# Editing a nanobody against UPF0311 protein FHS83_000717

The target is UPF0311 protein FHS83_000717 from Rhizomicrobium.

Target sequence: MTTPITSRRAVFAAMTGAAAMASIPARAEDGAPGLVFALAATVKIGPSQMPGPTPFGTRNRIPILGGTFEGPNIKGTVLPGGADWQLIRPDGAVTLDADYMIQADDGALIHVHNRAILTGTPGKSDFYLRCTPVFEAPIGKHDWLNKAVFAGAVDVLGPEGVRVRVYKIA

Starting nanobody, numbered sequentially along the chain: EVQLVESGGGQVETGGSLRLSCQASGSTSSIIIMAWFRQRPGKEREFVATIDIDDDGETYGSSVKGRFTISRDNAKSTVYLQMNSLKPEDTAVYYCYANFKYAISWGQGTQVTVSS

Predicted starting complex, target first:
């Protein structure tokens, strides 16, 4: 009469371990969307143009002087004349707001509006510099830029340049 | 690449004064703004004062304007915060901050305690 008690503990442990948690698969729609590399730009930047404090915060306009970009399906040049309209917020974070043109090798002109947030210190665990570029491309070969949402990162190359890596949210 | 070291914190009575210093070292020629921020107990980090490296333009948070003065040494990458007429609500960790366009640096902070 005492032998079944050991069987009951084994059955209870097996039922608890087997039935409760391990058999429920995660749904595919619960996962994060993927990222597919779209292009990287090497952007030449000029000296800061600072009007000083404004009602919006501390403004810093950084001229865009040119550069190049390349990805699996597009490459070309960064046109001069645009700028990154940075704002130092009251909490010390920096918003980036770049507005400029790029030109593909086929001559197509593409407008880029790239917003970003910079927080934390490079090399430390709290560093964060990520962007959400938006493209306006001519209808045709480059129209895929008009039909997707993009995310990216900004890498500092030195005092005169940055690299912007752009990924399609899949 | 840029290190910021604060000094001058401590304990002081209401109505007293303290002077904070922040020494920047490393690649300091790219700094465009130096600033002070603070974090009061139980609060988020908040702006205190900035100085524009190009023209020495100064900006202050509303709670410290008229009592605090930011300044810098012309020959050094050093920024100061002169804090006068201190109040218990000025008790906080004070942080030095530097901005370089696409990067920022924070100091480790210095404690200021204002007692009744």
């Amino acid at each position: 009469m005492t032998t079944p008690i050991t069987s009951r503990r084994a059955v209870f442990a097996a039922m608890t371990g087997a039935a409760a948690m391990a058999s429920i698969p995660a749904r595919a729609e619960d996962g994060a969307p993927g990222l597919v590399f779209a292009l990287a730009a090497t952007v030449k930047i000029g000296p800061s143009q600072m009007p000083g404090p404004t009602p919006f915060g501390t403004r810093n306009r950084i001229p865009i002087l040119g550069g190049t970009f390349e990805g699996p399906n597009i490459k070309g040049t960064v046109l001069p004349g645009g700028a990154d309209w940075q704002l130092i917020r009251p909490d010390g974070a920096v918003t980036l707001d770049a507005d400029y043109m790029i030109q593909a090798d086929d001559g197509a002109l593409i407008h880029v509006h790239n917003r970003a947030i910079l927080t934390g210190t490079p090399g430390k665990s709290d560093f964060y510099l990520r962007c959400t570029p938006v493209f306006e491309a001519p209808i045709g070969k480059h129209d895929w830029l008009n039909k997707a949402v993009f995310a990216g990162a900004v890498d500092v190359l030195g005092p005169e340049g940055v690299r912007v890596r752009v990924y399609k949210i899949a | 690449e840029v290190q910021l070291v604060e000094s001058g914190g401590g304990q002081v009575e209401t109505g007293g004064s303290l002077r904070l210093s922040c020494q920047a070292s490393g690649s300091t020629s790219s700094i465009i703004i130096m600033a002070w921020f603070r974090q009061r107990p139980g609060k988020e980090r908040e702006f205190v004062a900035t100085i524009d490296i190009d023209d020495d333009g100064e900006t202050y948070g509303s709670s410290v304007k008229g009592r605090f003065t930011i300044s810098r040494d012309n020959a050094k990458s050093t920024v100061y915060l002169q804090m006068n007429s201190l109040k218990p609500e000025d008790t906080a960790v004070y942080y030095c901050y530097a901005n370089f366009k696409y990067a920022i640096s924070w100091g480790q902070g210095t404690q200021v305690t204002v007692s009744s």

All structures and outcomes here are computed predictions, not experimental measurements.

## T59S/Y102F/I104E

Q: The starting nanobody is the first template. Its T59, in CDR2, touches target P53. In CDR3, Y102 sits among target I45, I62, L96 and V162 and hydrogen-bonds to D84, while I104 meets target V94 and L118. How does T59S/Y102F/I104E fare?

A: It comes out far behind in the prediction, with no reliable placement on the target. Losing the tyrosine hydroxyl and putting a charge beside nonpolar residues could both hurt, but their effects cannot be separated.

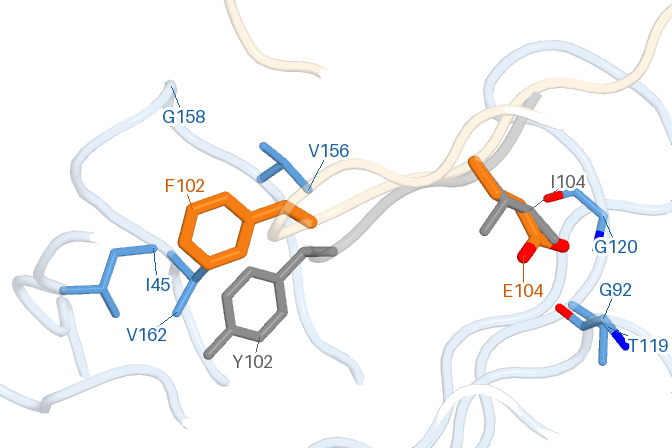
Y102F and I104E overlaid on the template's pose near target I45, T119 and V162, with old side chains gray, new ones orange and target residues blue. Dashes in these pictures mark polar contacts in a single prediction; the discussion ignores those that don't recur across predictions.

## I33W/I104N/S105T

Q: Binder I33, in CDR1, rests on target M50 and I88. I104 meets target V94 and L118, and its neighbor S105 grazes target T121. What follows from I33W/I104N/S105T?

A: The predicted loss is large, and the binding geometry becomes uncertain. Tryptophan may be too bulky, or asparagine too polar for the surface that isoleucine covers.

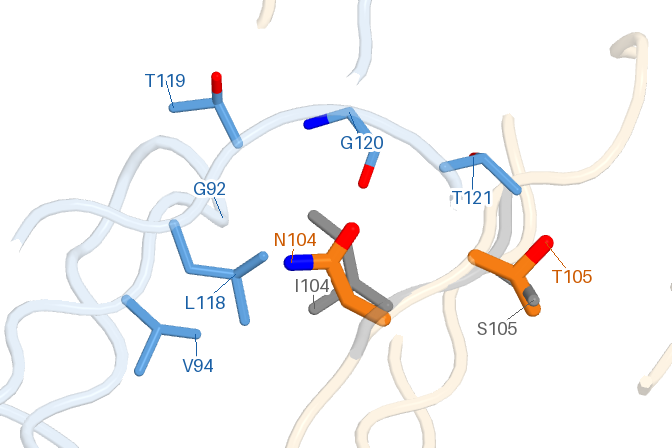
I104N and S105T overlaid on the template's pose beside target V94, L118 and T121.

## K101F

Q: In CDR3, K101 hydrogen-bonds to the backbone of target G46 and P159 and lies against I62, while its own backbone bonds to target Q86. What does K101F do?

A: This variant comes out behind in the prediction. The ring finds target I45, G158 and P159, which apparently does not compensate for the lysine's lost interactions.

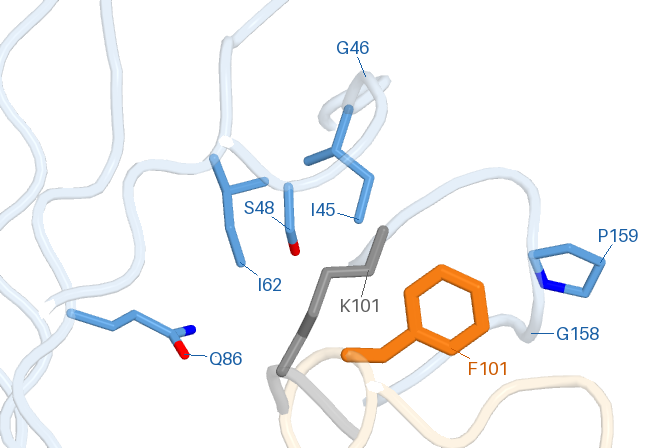
K101F among target I45, G46, I62, Q86 and P159.

## I32L

Q: Binder I32, in CDR1, contacts M50 in a target loop. Does I32L, which only moves the side chain's branch point, make a difference?

A: It gives a predicted gain and becomes the template. L32 lies against target S48, and binder Y102 picks up target V156. Since size and hydrophobicity hardly change, shape is the likely cause, perhaps letting CDR3 settle more closely too.

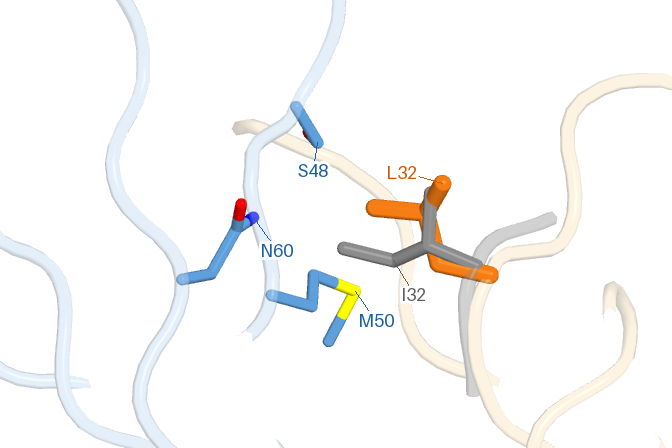
I32L beside target S48, M50 and N60.

## F100T

Q: F100, in CDR3, makes only glancing contact with target Q86. How does the design respond to F100T?

A: It falls far behind in the prediction and can no longer be placed with confidence. Target contacts do not explain this. The ring may support the conformation of CDR3 from within the nanobody, a job that a small polar residue would do poorly.

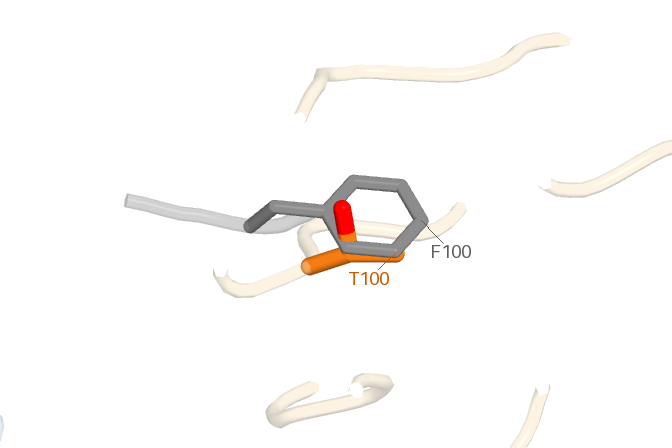
F100T overlaid on the template's pose, with no target residue near enough to draw.

## Y97Q/K101V

Q: Y97, at the base of CDR3, covers target G92 and hydrogen-bonds to its backbone. Binder K101 bonds to target G46, P159 and Q86 and touches I62. Where does Y97Q/K101V land?

A: The result is a predicted loss. Q97 retains the hydrogen bond but not the packing. V101 keeps the contacts with target I62 and Q86 but cannot make lysine's side-chain bonds. Either omission could be responsible.

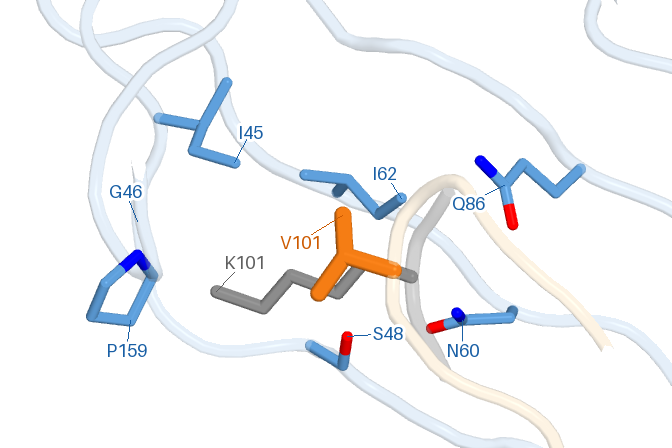
K101V near target G46, I62, Q86 and P159.

## T59I/Y97N/K101Y

Q: Binder T59 touches target P53, Y97 engages target G92, and K101 reaches the target backbone at G46 and P159. What is the effect of T59I/Y97N/K101Y?

A: A large predicted loss follows, without a dependable pose. Asparagine lacks tyrosine's reach and broad face at 97, and an aromatic residue at 101 echoes K101F. Both are plausible costs, although T59I may also contribute.

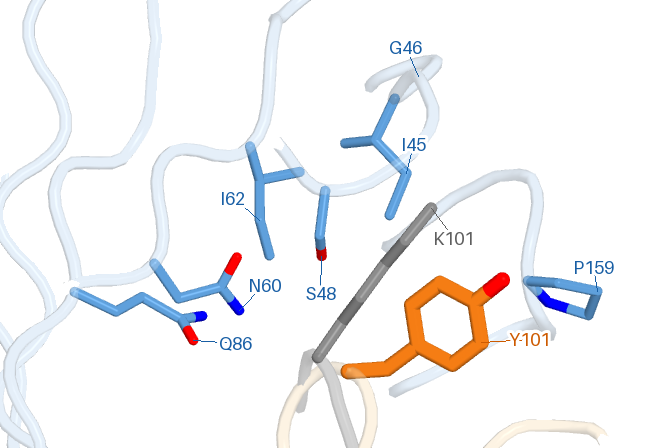
K101Y with target I45, G46, I62 and P159.

## L32Q/I104V

Q: Binder L32 leans on target S48, and I104 on the target strand residues V94 and L118. How does L32Q/I104V compare with the template?

A: It comes out far behind in the prediction. Q32 hydrogen-bonds to target S48 and contacts M50, whereas V104 only skims target V94, L118 and their neighbors. The shorter side chain may leave this patch poorly filled, though glutamine could carry its own cost in shedding water.

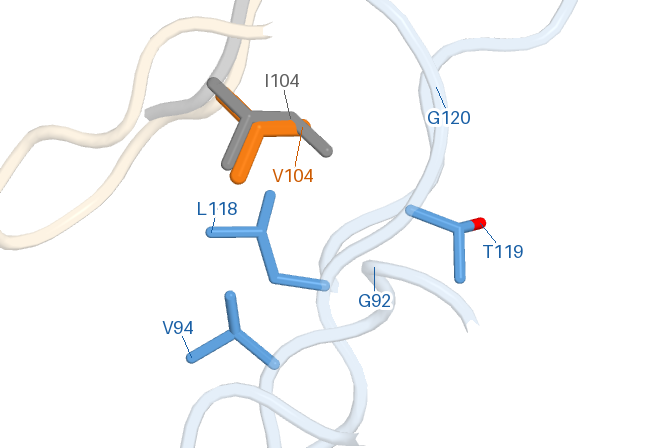
I104V facing target G92, V94, L118, T119 and G120.

## L32I/Y97D

Q: Binder L32 touches target S48, and Y97 both covers and hydrogen-bonds to target G92. What happens with L32I/Y97D?

A: The prediction puts it far behind, with no trustworthy pose. Undoing I32L presumably explains part of the drop. The rest points to aspartate, which removes the ring and may bring a negative charge near target D91.

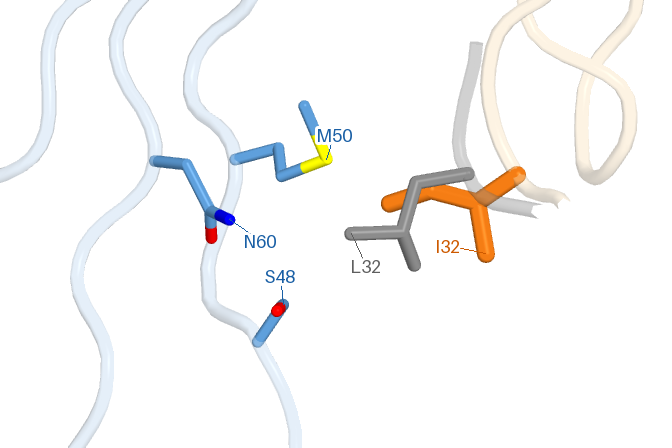
L32I overlaid on the template's pose near target S48, M50 and N60.

## N99F/S105A

Q: In CDR3, N99 lies against target I88, and S105 brushes target T121. What comes of making both nonpolar with N99F/S105A?

A: The variant comes out ahead in the prediction and is the new template. F99 spans target N60, I88 and V94. A105 still only brushes target T121, while the backbone of binder W106 gains a hydrogen bond to that residue. A ring covering mostly nonpolar strand residues is the likelier benefit, but neither edit is tested alone.

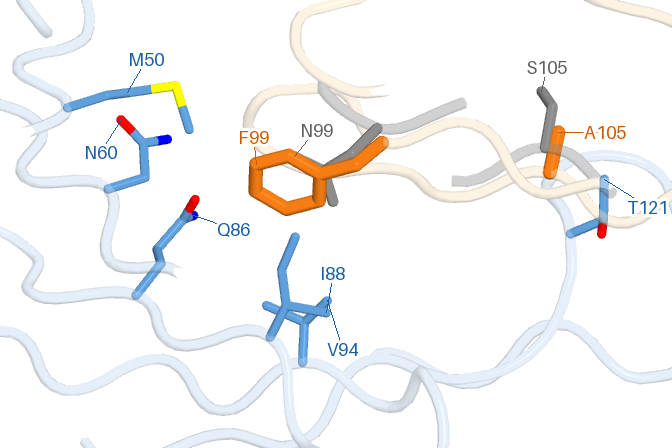
N99F and S105A with target N60, I88, V94 and T121.

## F99L/A105T

Q: Binder F99 now covers target N60, I88 and V94, with A105 just reaching target T121. How does F99L/A105T do?

A: It comes out about level in the prediction, so the template stays. L99 keeps only target I88, while T105 sits more firmly on target T121. Binder Y102 gains packing against target D84, and K101 loses target P47. These small changes may cancel.

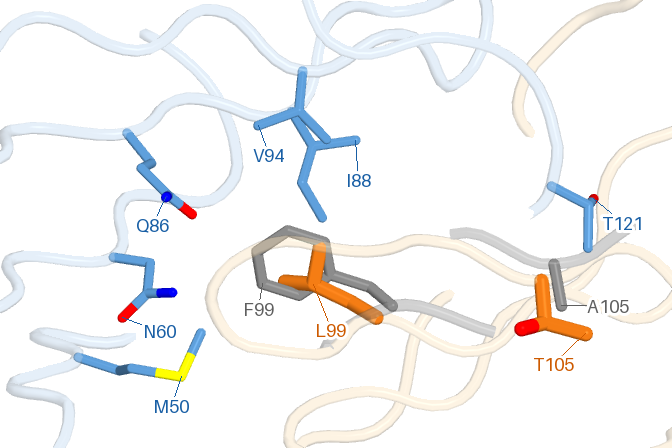
F99L and A105T beside target N60, I88, V94 and T121.

## A103S

Q: A103, in CDR3, rests against P122 in a target loop. What does adding a hydroxyl through A103S change?

A: The prediction is essentially unchanged, and alanine is retained. S103 lightly touches target L118 and P122, and binder W106 loses its backbone bond to target T121. This suggests that neither that bond nor close packing at 103 is decisive.

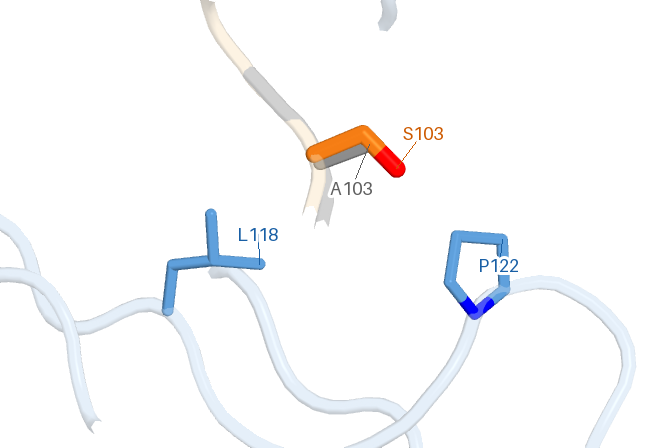
A103S next to target L118 and P122.

## F99L/I104M/A105F

Q: In this template, F99 covers target N60, I88 and V94, I104 lies along target L118, T119 and G120, and A105 grazes target T121. What is the outcome of F99L/I104M/A105F?

A: It is a large predicted loss. L99 keeps only target I88, M104 spreads over target G92, A93, V94, L118 and T119, and F105 meets target T121 and P122. Binder Y102 gains packing on target D84 but loses V154 and V156. Because F99L is tolerated alongside A105T, suspicion falls on M104 and F105, which may shift CDR3 out of its preferred position.

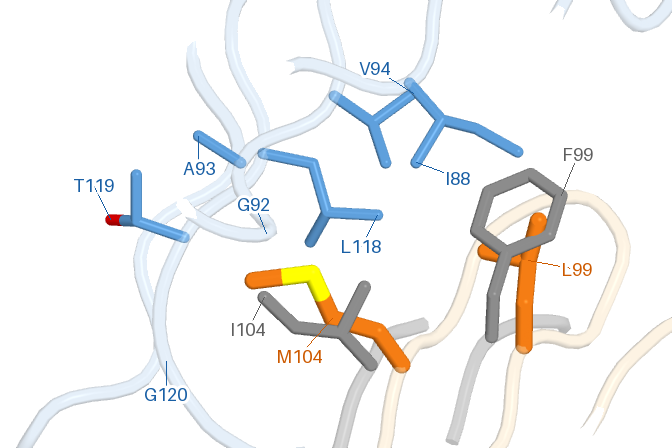
I104M and F99L among target I88, G92, V94 and L118.

## I33V/D52L/K101P

Q: Binder I33 currently touches target M50 and T58, and D52, in CDR2, has no consistent partner. K101 hydrogen-bonds to target G46, P159 and Q86 and contacts P47 and I62. How does I33V/D52L/K101P fare?

A: This is a predicted gain, and all three edits enter the template. V33 contacts target M50 and I88, L52 reaches target P53, and Y102 adds packing against target D84. P101 only skims target S48, I62 and Q86. The new nonpolar contact at 52, or a loop stiffened by proline, may outweigh the lost hydrogen bonds, but no single edit can be credited.

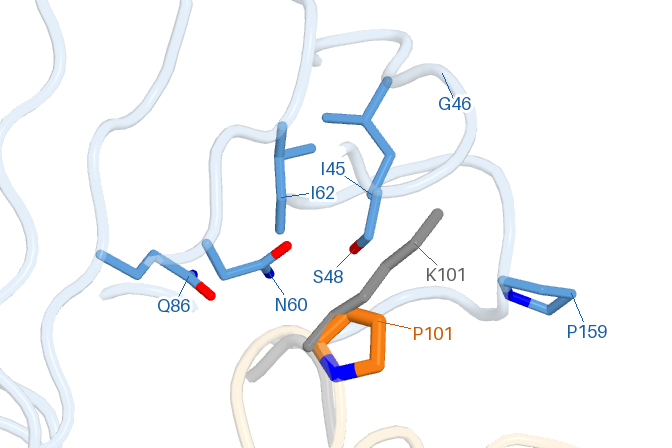
K101P near target G46, S48, I62, Q86 and P159.

## T59V/P101M/Y102K

Q: Binder T59 touches target P53, and P101 sits loosely by target S48, I62 and Q86. Y102 fills a target pocket of I45, I62, L96, V154, V156 and V162, hydrogen-bonding to D84. What does T59V/P101M/Y102K bring?

A: It ends up far behind in the prediction and is not kept. V59 still touches target P53, and M101 meets target P159. K102 forms a salt bridge with target D84 but loses I45, V154 and V156. The charge pair probably cannot replace a ring in so hydrophobic a pocket, although the other edits may share the cost.

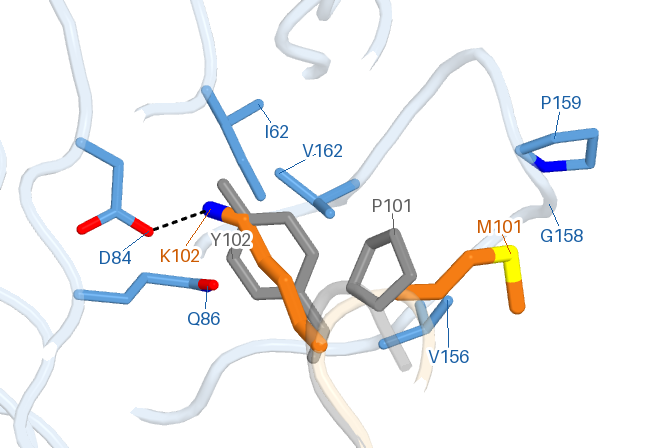
Y102K and P101M with target I62, D84, P159 and V162.

## I32L/I33V/D52L/N99F/K101P/S105A

The best design overall carries these edits and comes out far ahead of the start in the prediction, with a confidently modelled interface.

Final sequence: EVQLVESGGGQVETGGSLRLSCQASGSTSSILVMAWFRQRPGKEREFVATILIDDDGETYGSSVKGRFTISRDNAKSTVYLQMNSLKPEDTAVYYCYAFFPYAIAWGQGTQVTVSS

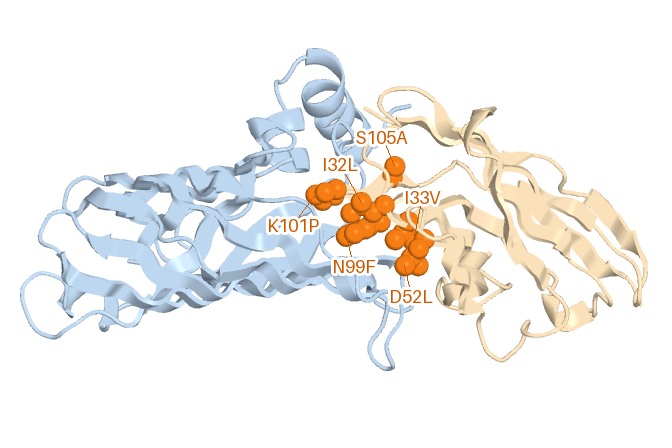
The whole final complex, with the target pale blue, the binder pale orange and side chains that differ from the start as orange spheres.

## What this target wants from a binder

The predictions favor a largely nonpolar interface centered on CDR3. Binder Y102 suits the hydrophobic pocket while offering a hydroxyl to target D84, and Y97 combines packing with a hydrogen bond at target G92. Isoleucine appears to suit 104, beside the target stretch from L118 to G120. Every variant altering these positions falls behind, though always with other edits present. Phenylalanine at 99 covers target I88 and V94, with leucine tolerated alongside A105T. F100 is worth keeping despite its scant target contact.

Around this core, the favored design has L32 and V33 by target M50, L52 and T59 on target P53, and framework F37 and F47 against the target turn from P90 to G92. Small residues serve at 103 and 105. Proline works at 101 together with I33V/D52L, whereas phenylalanine there is a predicted loss.

The predictions argue against removing the rings at 97, 100 and 102, placing charge in the nonpolar sites, and shortening or crowding the side chain at 104. An added hydrogen bond or salt bridge does not ensure a predicted gain when hydrophobic packing is given up in the same variant.